A protein surface that mixes exposed hydrocarbon with charged and amide groups poses a double problem: a binder must cover the nonpolar atoms while replacing the hydrogen bonds that the polar ones make with water. The surface considered here belongs to a Tfx family DNA-binding protein from Methanoregula, and the binder is a 115-residue nanobody. All structures and effects described are computed predictions, and none has been confirmed by experiment.

The target sequence is: MLKKNSILTNRQKEVLRYRRDGLAQWQVAQILNVSESAISVVERAAKKNIRLAKKTLDAFYTMDARFFCTIKEGANLFEAIVMIADEANKAGFTITADPVELVRQLRTENPECINDQAVRGYIKVFIRDNGQVYFECFYE

The starting nanobody is: QVQLVESGGGLVQAGGSLRLSCAASGFKNRKYNSYWYRQAPGKEREWVAAILKSGNLEEYADSVKGRFTISRDNAKNTVYLQMNSLKPEDTAVYYCYVHSGTNYWGQGTQVTVSA

Predicted complex (target, then binder):
Amino acid sequence: MLKKNSILTNRQKEVLRYRRDGLAQWQVAQILNVSESAISVVERAAKKNIRLAKKTLDAFYTMDARFFCTIKEGANLFEAIVMIADEANKAGFTITADPVELVRQLRTENPECINDQAVRGYIKVFIRDNGQVYFECFYE
Amino acid sequence: QVQLVESGGGLVQAGGSLRLSCAASGFKNRKYNSYWYRQAPGKEREWVAAILKSGNLEEYADSVKGRFTISRDNAKNTVYLQMNSLKPEDTAVYYCYVHSGTNYWGQGTQVTVSA
């Protein structure tokens, strides 16, 4: 019972594992002896559950962080991050990470909101008193 | 104490070249990522280029790719910005920047590109 504390079903996990191994949806369908459309539905539901779980964790972690600003669509990542660091410093925060580290964090944690050097959608920025930065990405 | 001092700015005709220098004191440039920014009158500060502490990776804003080159001379503890094929839109005060626990900015050097 405790091992079922994931919102991903066993079928969803199985499909995601094959996809991460590089198999196309039609290949997964053949392995699992179902239609390709059935795999597409399962994968879409799995990705929705992952997205909701990430949003839930973001909400929990930002409860103790202050909303600072929003990075708008089209903004260059290096410009936005250094402006945020400079404005945060003026407001009495010290951001602990270097701009390159924050850009890497954005690209790693929120790839759906990044197009090369620019933001797609928008990103809310939260800062804790210890200078840690959290990003909440909105892209559709 | 950390200090960054820019030099090499000036007046140049469109199509010309300038080389900016950012001399550092109070730390070793090779230990930190270094950045160039610029600010034109009435505009927000704009990122221009970055060079990683490893020296192996350089990043450029799309507006300057192919025209500008950032480099570092560890022996002189200096970061450079070679600016070629200058355009009037490159007119700005150019700043070097390092993040080392806090933000360190140089005082800036004026670049003016005439038509």

Residues are numbered sequentially along each chain, not by an antibody convention. Each variant is made from, and compared with, the best design so far, called the baseline.

The N103R variant, modelled in complex with the target, is seemingly a weaker binder than the starting design. A small neutral amide in CDR3, the third complementarity-determining loop, becomes a long cationic side chain. Neither molecule can be placed reliably on the target, so no particular contact accounts for the decline.

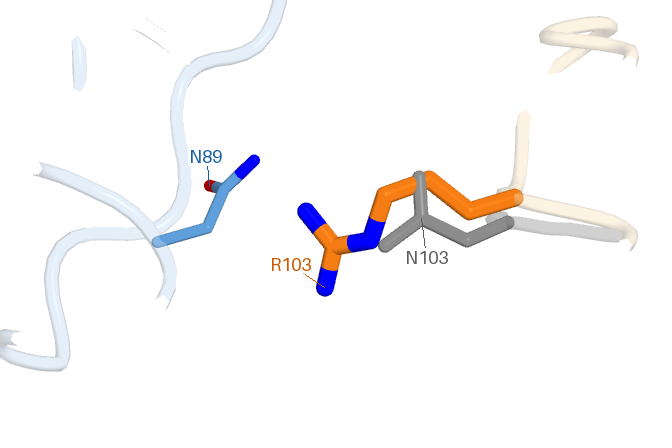
N103R near target Asn89, with the old binder overlaid on the new pose; the old side chain is gray, the new one orange and target residues blue. In every panel, a dashed line is a polar contact in that particular model; only those that persist from model to model count as bonds in the text.

Carrying Y97V, the nanobody is predicted to be a weaker binder than the baseline. Valine removes an aromatic ring and a hydroxyl from CDR3. That leaves less surface for packing, although the binding geometry is too uncertain to confirm this explanation.

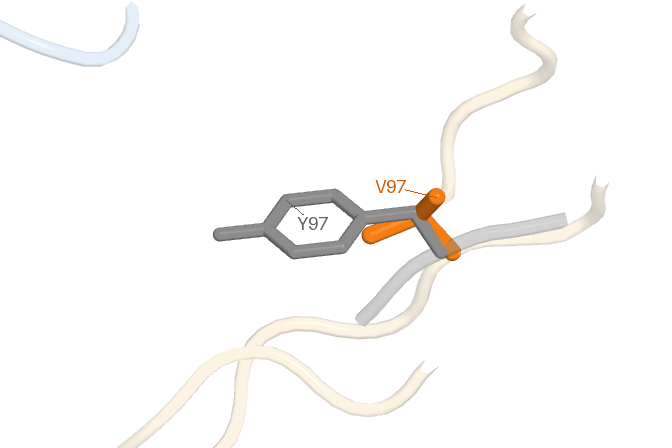
Y97V, with the old binder overlaid on the new pose and no target residue near enough to draw.

Should the binder carry T102H, its affinity is expected to hold roughly steady. This CDR3 position exchanges a small hydroxyl-bearing side chain for an imidazole ring, and the complex remains poorly defined.

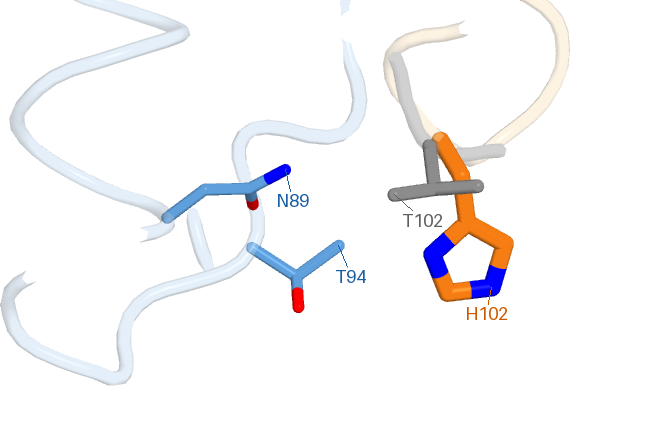
T102H with target Asn89 and Thr94.

The T102M variant probably binds about as well as the baseline, according to the modelling. Methionine is flexible and nonpolar, quite unlike histidine, so the position appears indifferent to side-chain chemistry while the binder lacks a settled orientation. Thr102 stays.

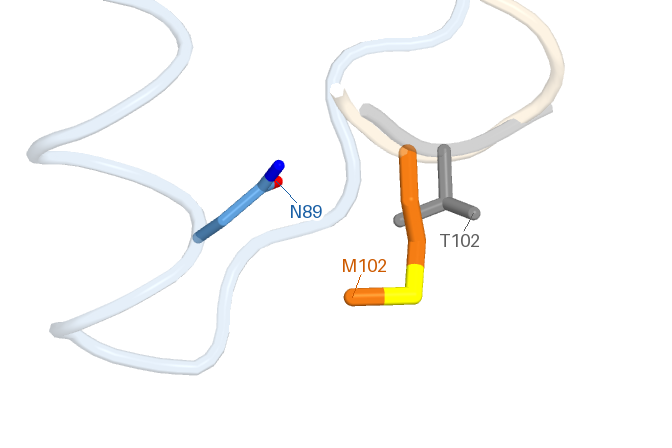
T102M with target Asn89.

In our computational screen, E59Y is predicted to weaken binding. The substitution replaces a CDR2 carboxylate with a neutral aromatic ring. The charge may be useful, but neither structure is dependable enough to identify a partner for it.

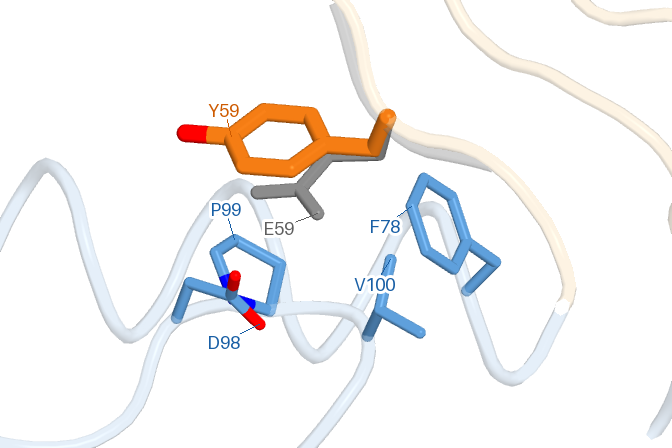
E59Y with target Phe78, Asp98, Pro99 and Val100, the old binder overlaid on the new pose.

Modelled with the target, the Y35N variant appears to bind more weakly. Asparagine keeps a capacity for hydrogen bonding at this CDR1 position but lacks the reach and broad face of tyrosine. Either loss could matter, and the unresolved complex cannot distinguish them.

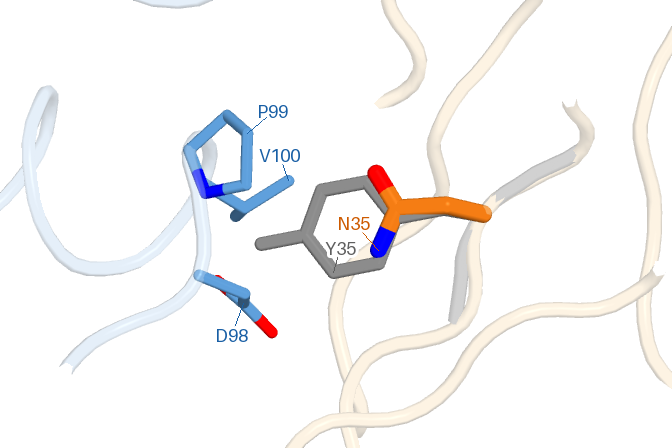
Y35N with target Asp98, Pro99 and Val100, the old binder overlaid on the new pose.

With G101D, the nanobody is expected to be a weaker binder than the baseline. Aspartate adds a charge to CDR3 and restricts the backbone conformations open to glycine. Both are plausible costs, though there are no trustworthy contacts to test them against. The starting design remains the baseline.

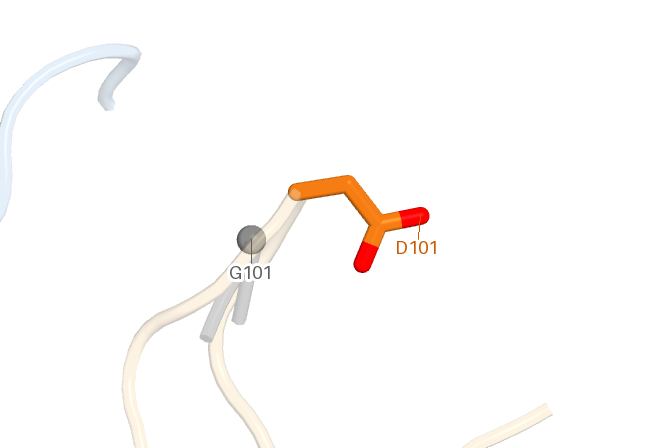
G101D, with no target residue near enough to draw.

Should the binder carry L57E, its predicted affinity rises. With a carboxylate in place of this CDR2 leucine, the nanobody now takes up a definite position on the target. Glu57 makes no persistent contact in that structure, however, so direct interactions do not explain the gain. L57E is carried forward.

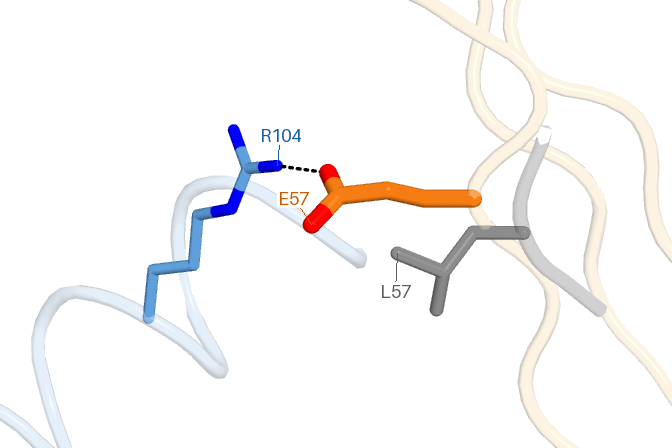
L57E with target Arg104.

The L52T variant probably binds better than this new baseline, as modelled. In CDR2, Leu52 rests against target Val100, whereas Thr52 only grazes target Arg104. Giving up a hydrophobic contact is not in itself a reason for improvement; the smaller, more polar residue may instead let the neighbouring surfaces fit together better. L52T joins L57E in the baseline.

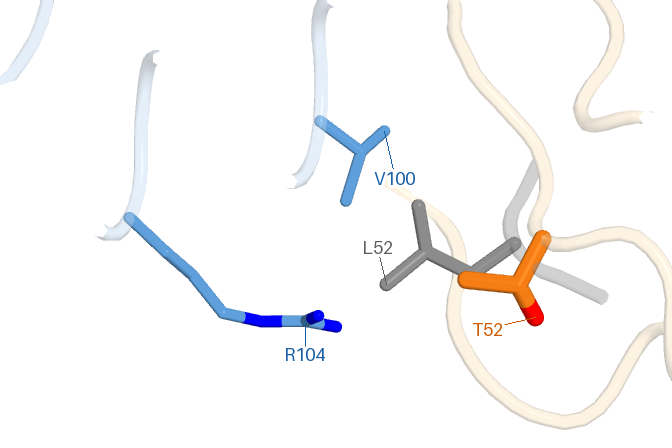
L52T with target Val100 and Arg104.

In our screen, H99Y is predicted to strengthen binding greatly. His99 of CDR3 hydrogen-bonds to the backbone of target Ile95 and lies against target Asp98 and Pro99. Tyr99 preserves the backbone bond while packing against target Ala85, Ile95 and Pro99. Elsewhere, binder Tyr37 and Ala50 come to rest on target Phe78, and the backbone of binder Gly101 gains a hydrogen bond to target Asn89. The larger ring seems to suit these nonpolar surroundings and to seat the whole binder more closely. H99Y is retained.

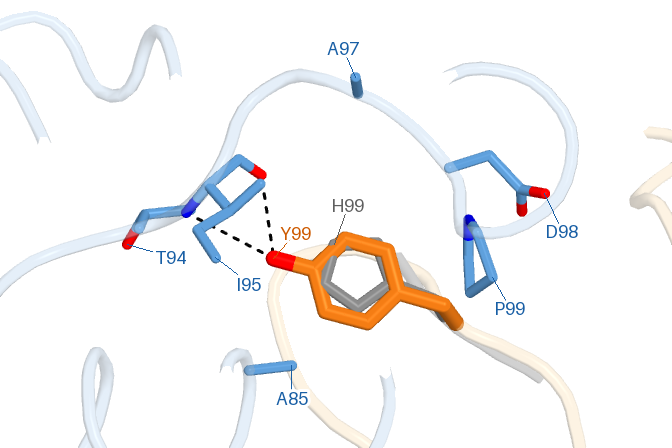
H99Y with target Ala85, Thr94, Ile95, Ala97, Asp98 and Pro99.

The K31E variant, modelled in the complex, is seemingly no different as a binder. Neither lysine nor glutamate at this CDR1 position engages the target consistently, which probably explains why a charge reversal is tolerated. Binder Tyr99 adds a contact with target Ala97 without evident benefit, and Lys31 stays.

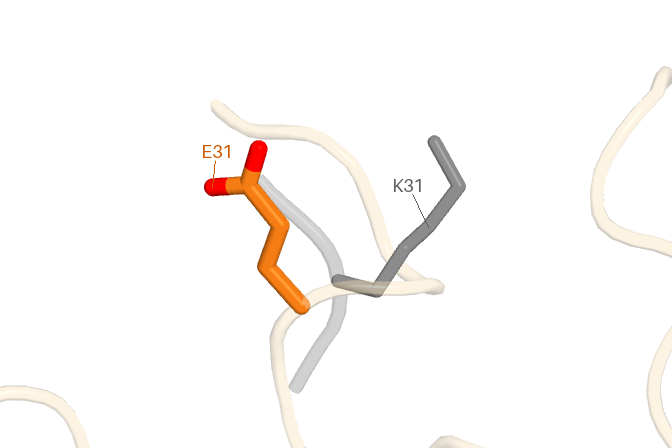
K31E, with no target residue close enough to show.

Carrying G55S, the nanobody is predicted to bind much as the baseline does. This CDR2 residue has no lasting target contact in either form. The loop apparently accommodates a small side chain, but the substitution is not kept.

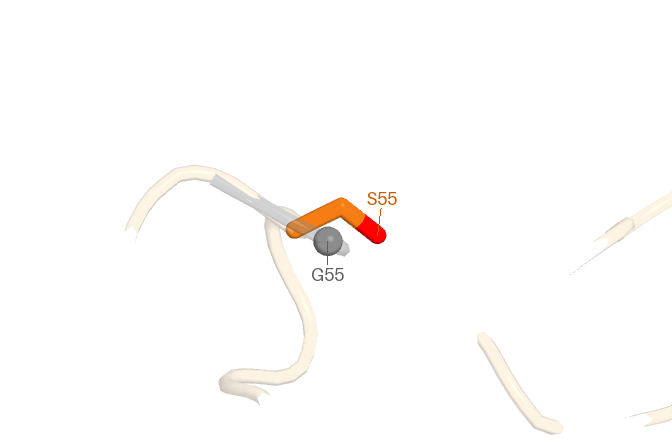
G55S, with no target residue within drawing range.

Should the binder carry T102R, its computed affinity is about unchanged. Thr102 hydrogen-bonds to target Asn89, whereas arginine merely brushes that residue. Together with the earlier histidine and methionine variants, this suggests that the threonine's bond contributes little. The baseline stands.

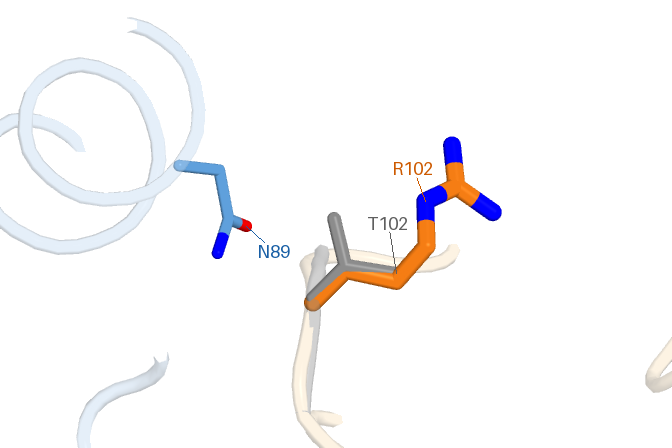
T102R with target Asn89.

The S54D variant is expected to bind about as well as the baseline. Neither serine nor aspartate finds a stable partner from this CDR2 position, so the added charge probably remains in water. Binder Tyr99 picks up contacts with target Ala97 and Asp98 to no clear advantage, and Ser54 is kept.

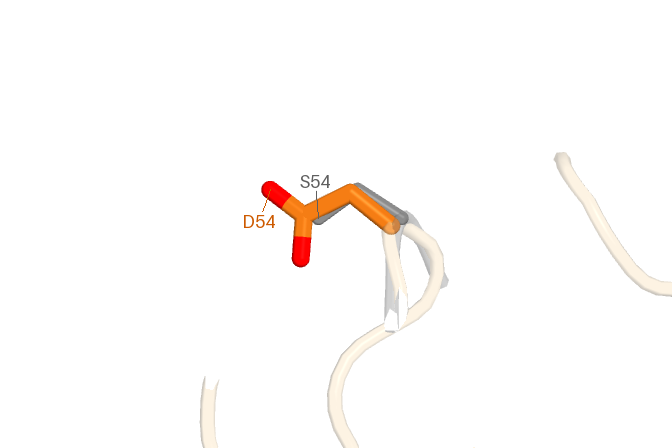
S54D, with no target residue near enough to draw.

In our computational screen, N103K is predicted to weaken binding severely. Asn103 of CDR3 hydrogen-bonds to the backbone of target Val82, and with lysine the nanobody no longer has a reliable placement at all. Arginine was also unfavorable here, which suggests that a short amide fits against this target helix where a long cation cannot. The variant is discarded.

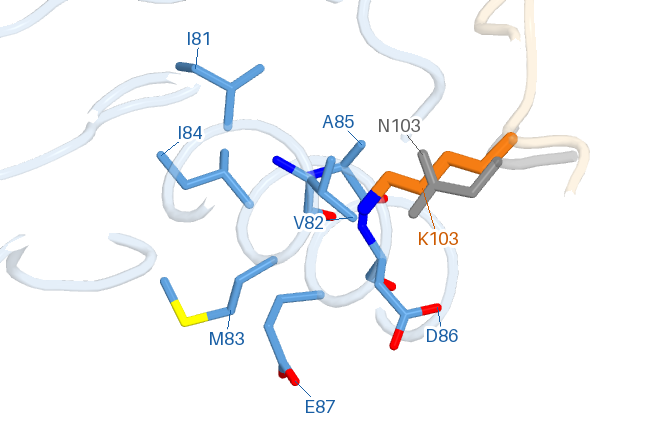
N103K with target residues Ile81 to Glu87, the variant overlaid on the earlier design's pose.

Modelled with the target, the S34M variant seems comparable to the baseline as a binder. Neither side chain at this CDR1 position holds a target contact. Binder Tyr99 gains packing against target Ala97 and Asp98, while binder Ala50 loses its contact with target Phe78. These shifts may offset each other or simply be minor, and Ser34 stays.

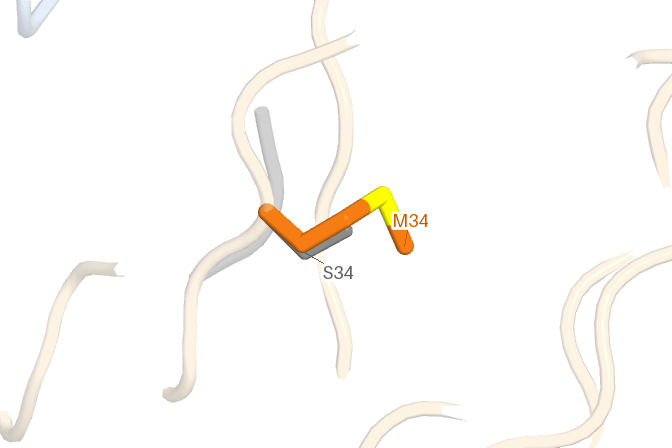
S34M, with no target residue close enough to show.

Carrying N33D, the nanobody is predicted to be a far weaker binder than the baseline. Asn33 of CDR1 hydrogen-bonds to target Asp98 and packs against both it and Val100. Aspartate has nearly the same shape and still touches Val100, but it cannot donate the hydrogen bond and sets a negative charge beside Asp98. Binder Tyr35 also loses its bond to Asp98, and binder Tyr97 and Tyr99 lose packing against target Pro99 and Ile95, respectively. A new salt bridge from binder Lys53 to Asp98 evidently fails to compensate, and the substitution is rejected.

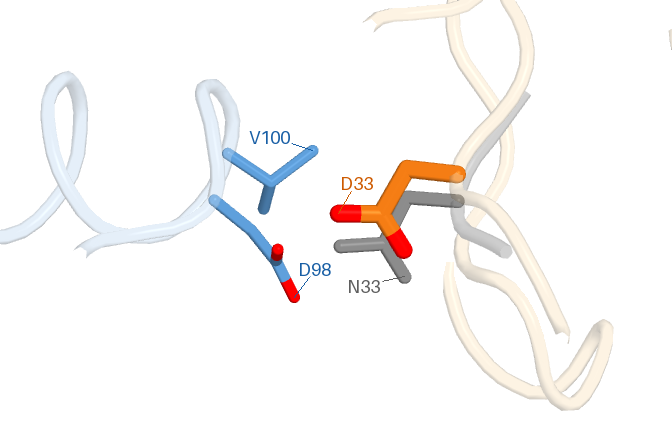
N33D with target Asp98 and Val100.

Should the binder carry N33L, its affinity is expected to fall sharply. Leucine keeps none of the asparagine's contacts. Also lost are the hydrogen bond from binder Tyr35 to target Asp98, the packing of binder Tyr37 against target Glu79, and a salt bridge that binder Glu57 makes with target Arg104 in the baseline. Since leucine is uncharged, repulsion cannot explain both results at this position; the likelier common cause is loss of the amide donor. Asn33 is kept.

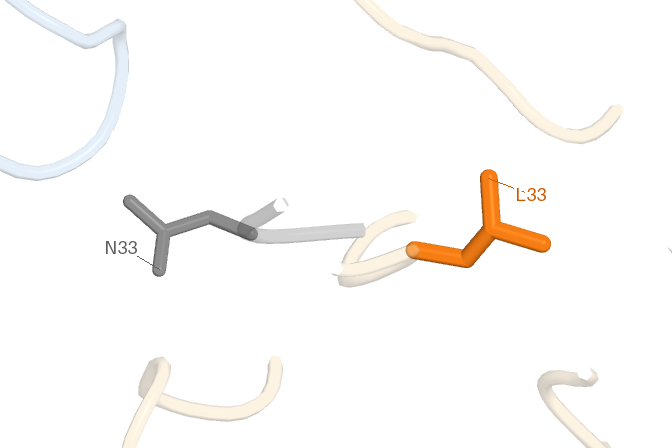
N33L, with the old binder overlaid on the new pose and no target residue near enough to draw.

The best design overall combines L57E, L52T and H99Y. It has a well-defined modelled interface and is predicted to bind far better than the starting nanobody.

Its sequence is: QVQLVESGGGLVQAGGSLRLSCAASGFKNRKYNSYWYRQAPGKEREWVAAITKSGNEEEYADSVKGRFTISRDNAKNTVYLQMNSLKPEDTAVYYCYVYSGTNYWGQGTQVTVSA

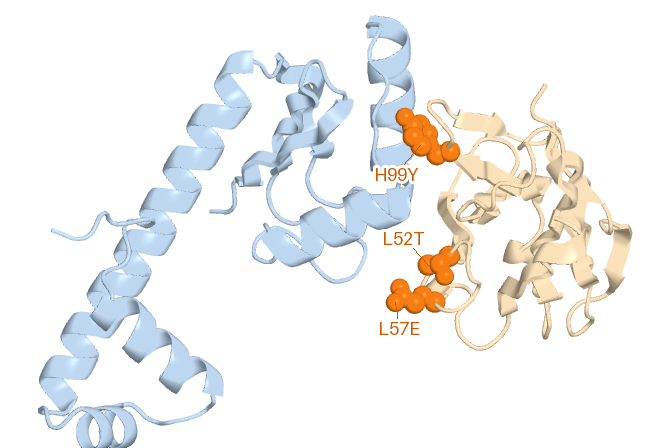
The final complex, with the target pale blue, the binder pale orange and the side chains introduced by L52T, L57E and H99Y as orange spheres.

The predictions favor a binder that covers this target's nonpolar residues with aromatic side chains. Binder Tyr35, Tyr37 and Trp47 surround target Phe78, while binder Tyr37, Tyr97 and Trp105 cover target Val82, so the framework contributes alongside the loops. The largest gain comes from tyrosine at binder position 99, which combines packing against target Ala85, Ile95 and Pro99 with a backbone hydrogen bond.

Around this core, the predictions favor short neutral amides at binder positions 33 and 103, bonding to target Asp98 and the Val82 backbone, respectively. Glutamates at binder positions 57 and 59 pair with target Arg104 and Arg107, and threonine is preferred to leucine at position 52. Binder positions 31, 34, 54, 55 and 102 tolerate the substitutions tried without gaining from them. The changes to avoid most are an acid or a leucine at position 33 and a long cation at 103. On the less certain evidence of poorly defined complexes, the predictions also disfavor shrinking binder Tyr35 or Tyr97, exchanging Glu59 for tyrosine, and replacing Gly101 with aspartate.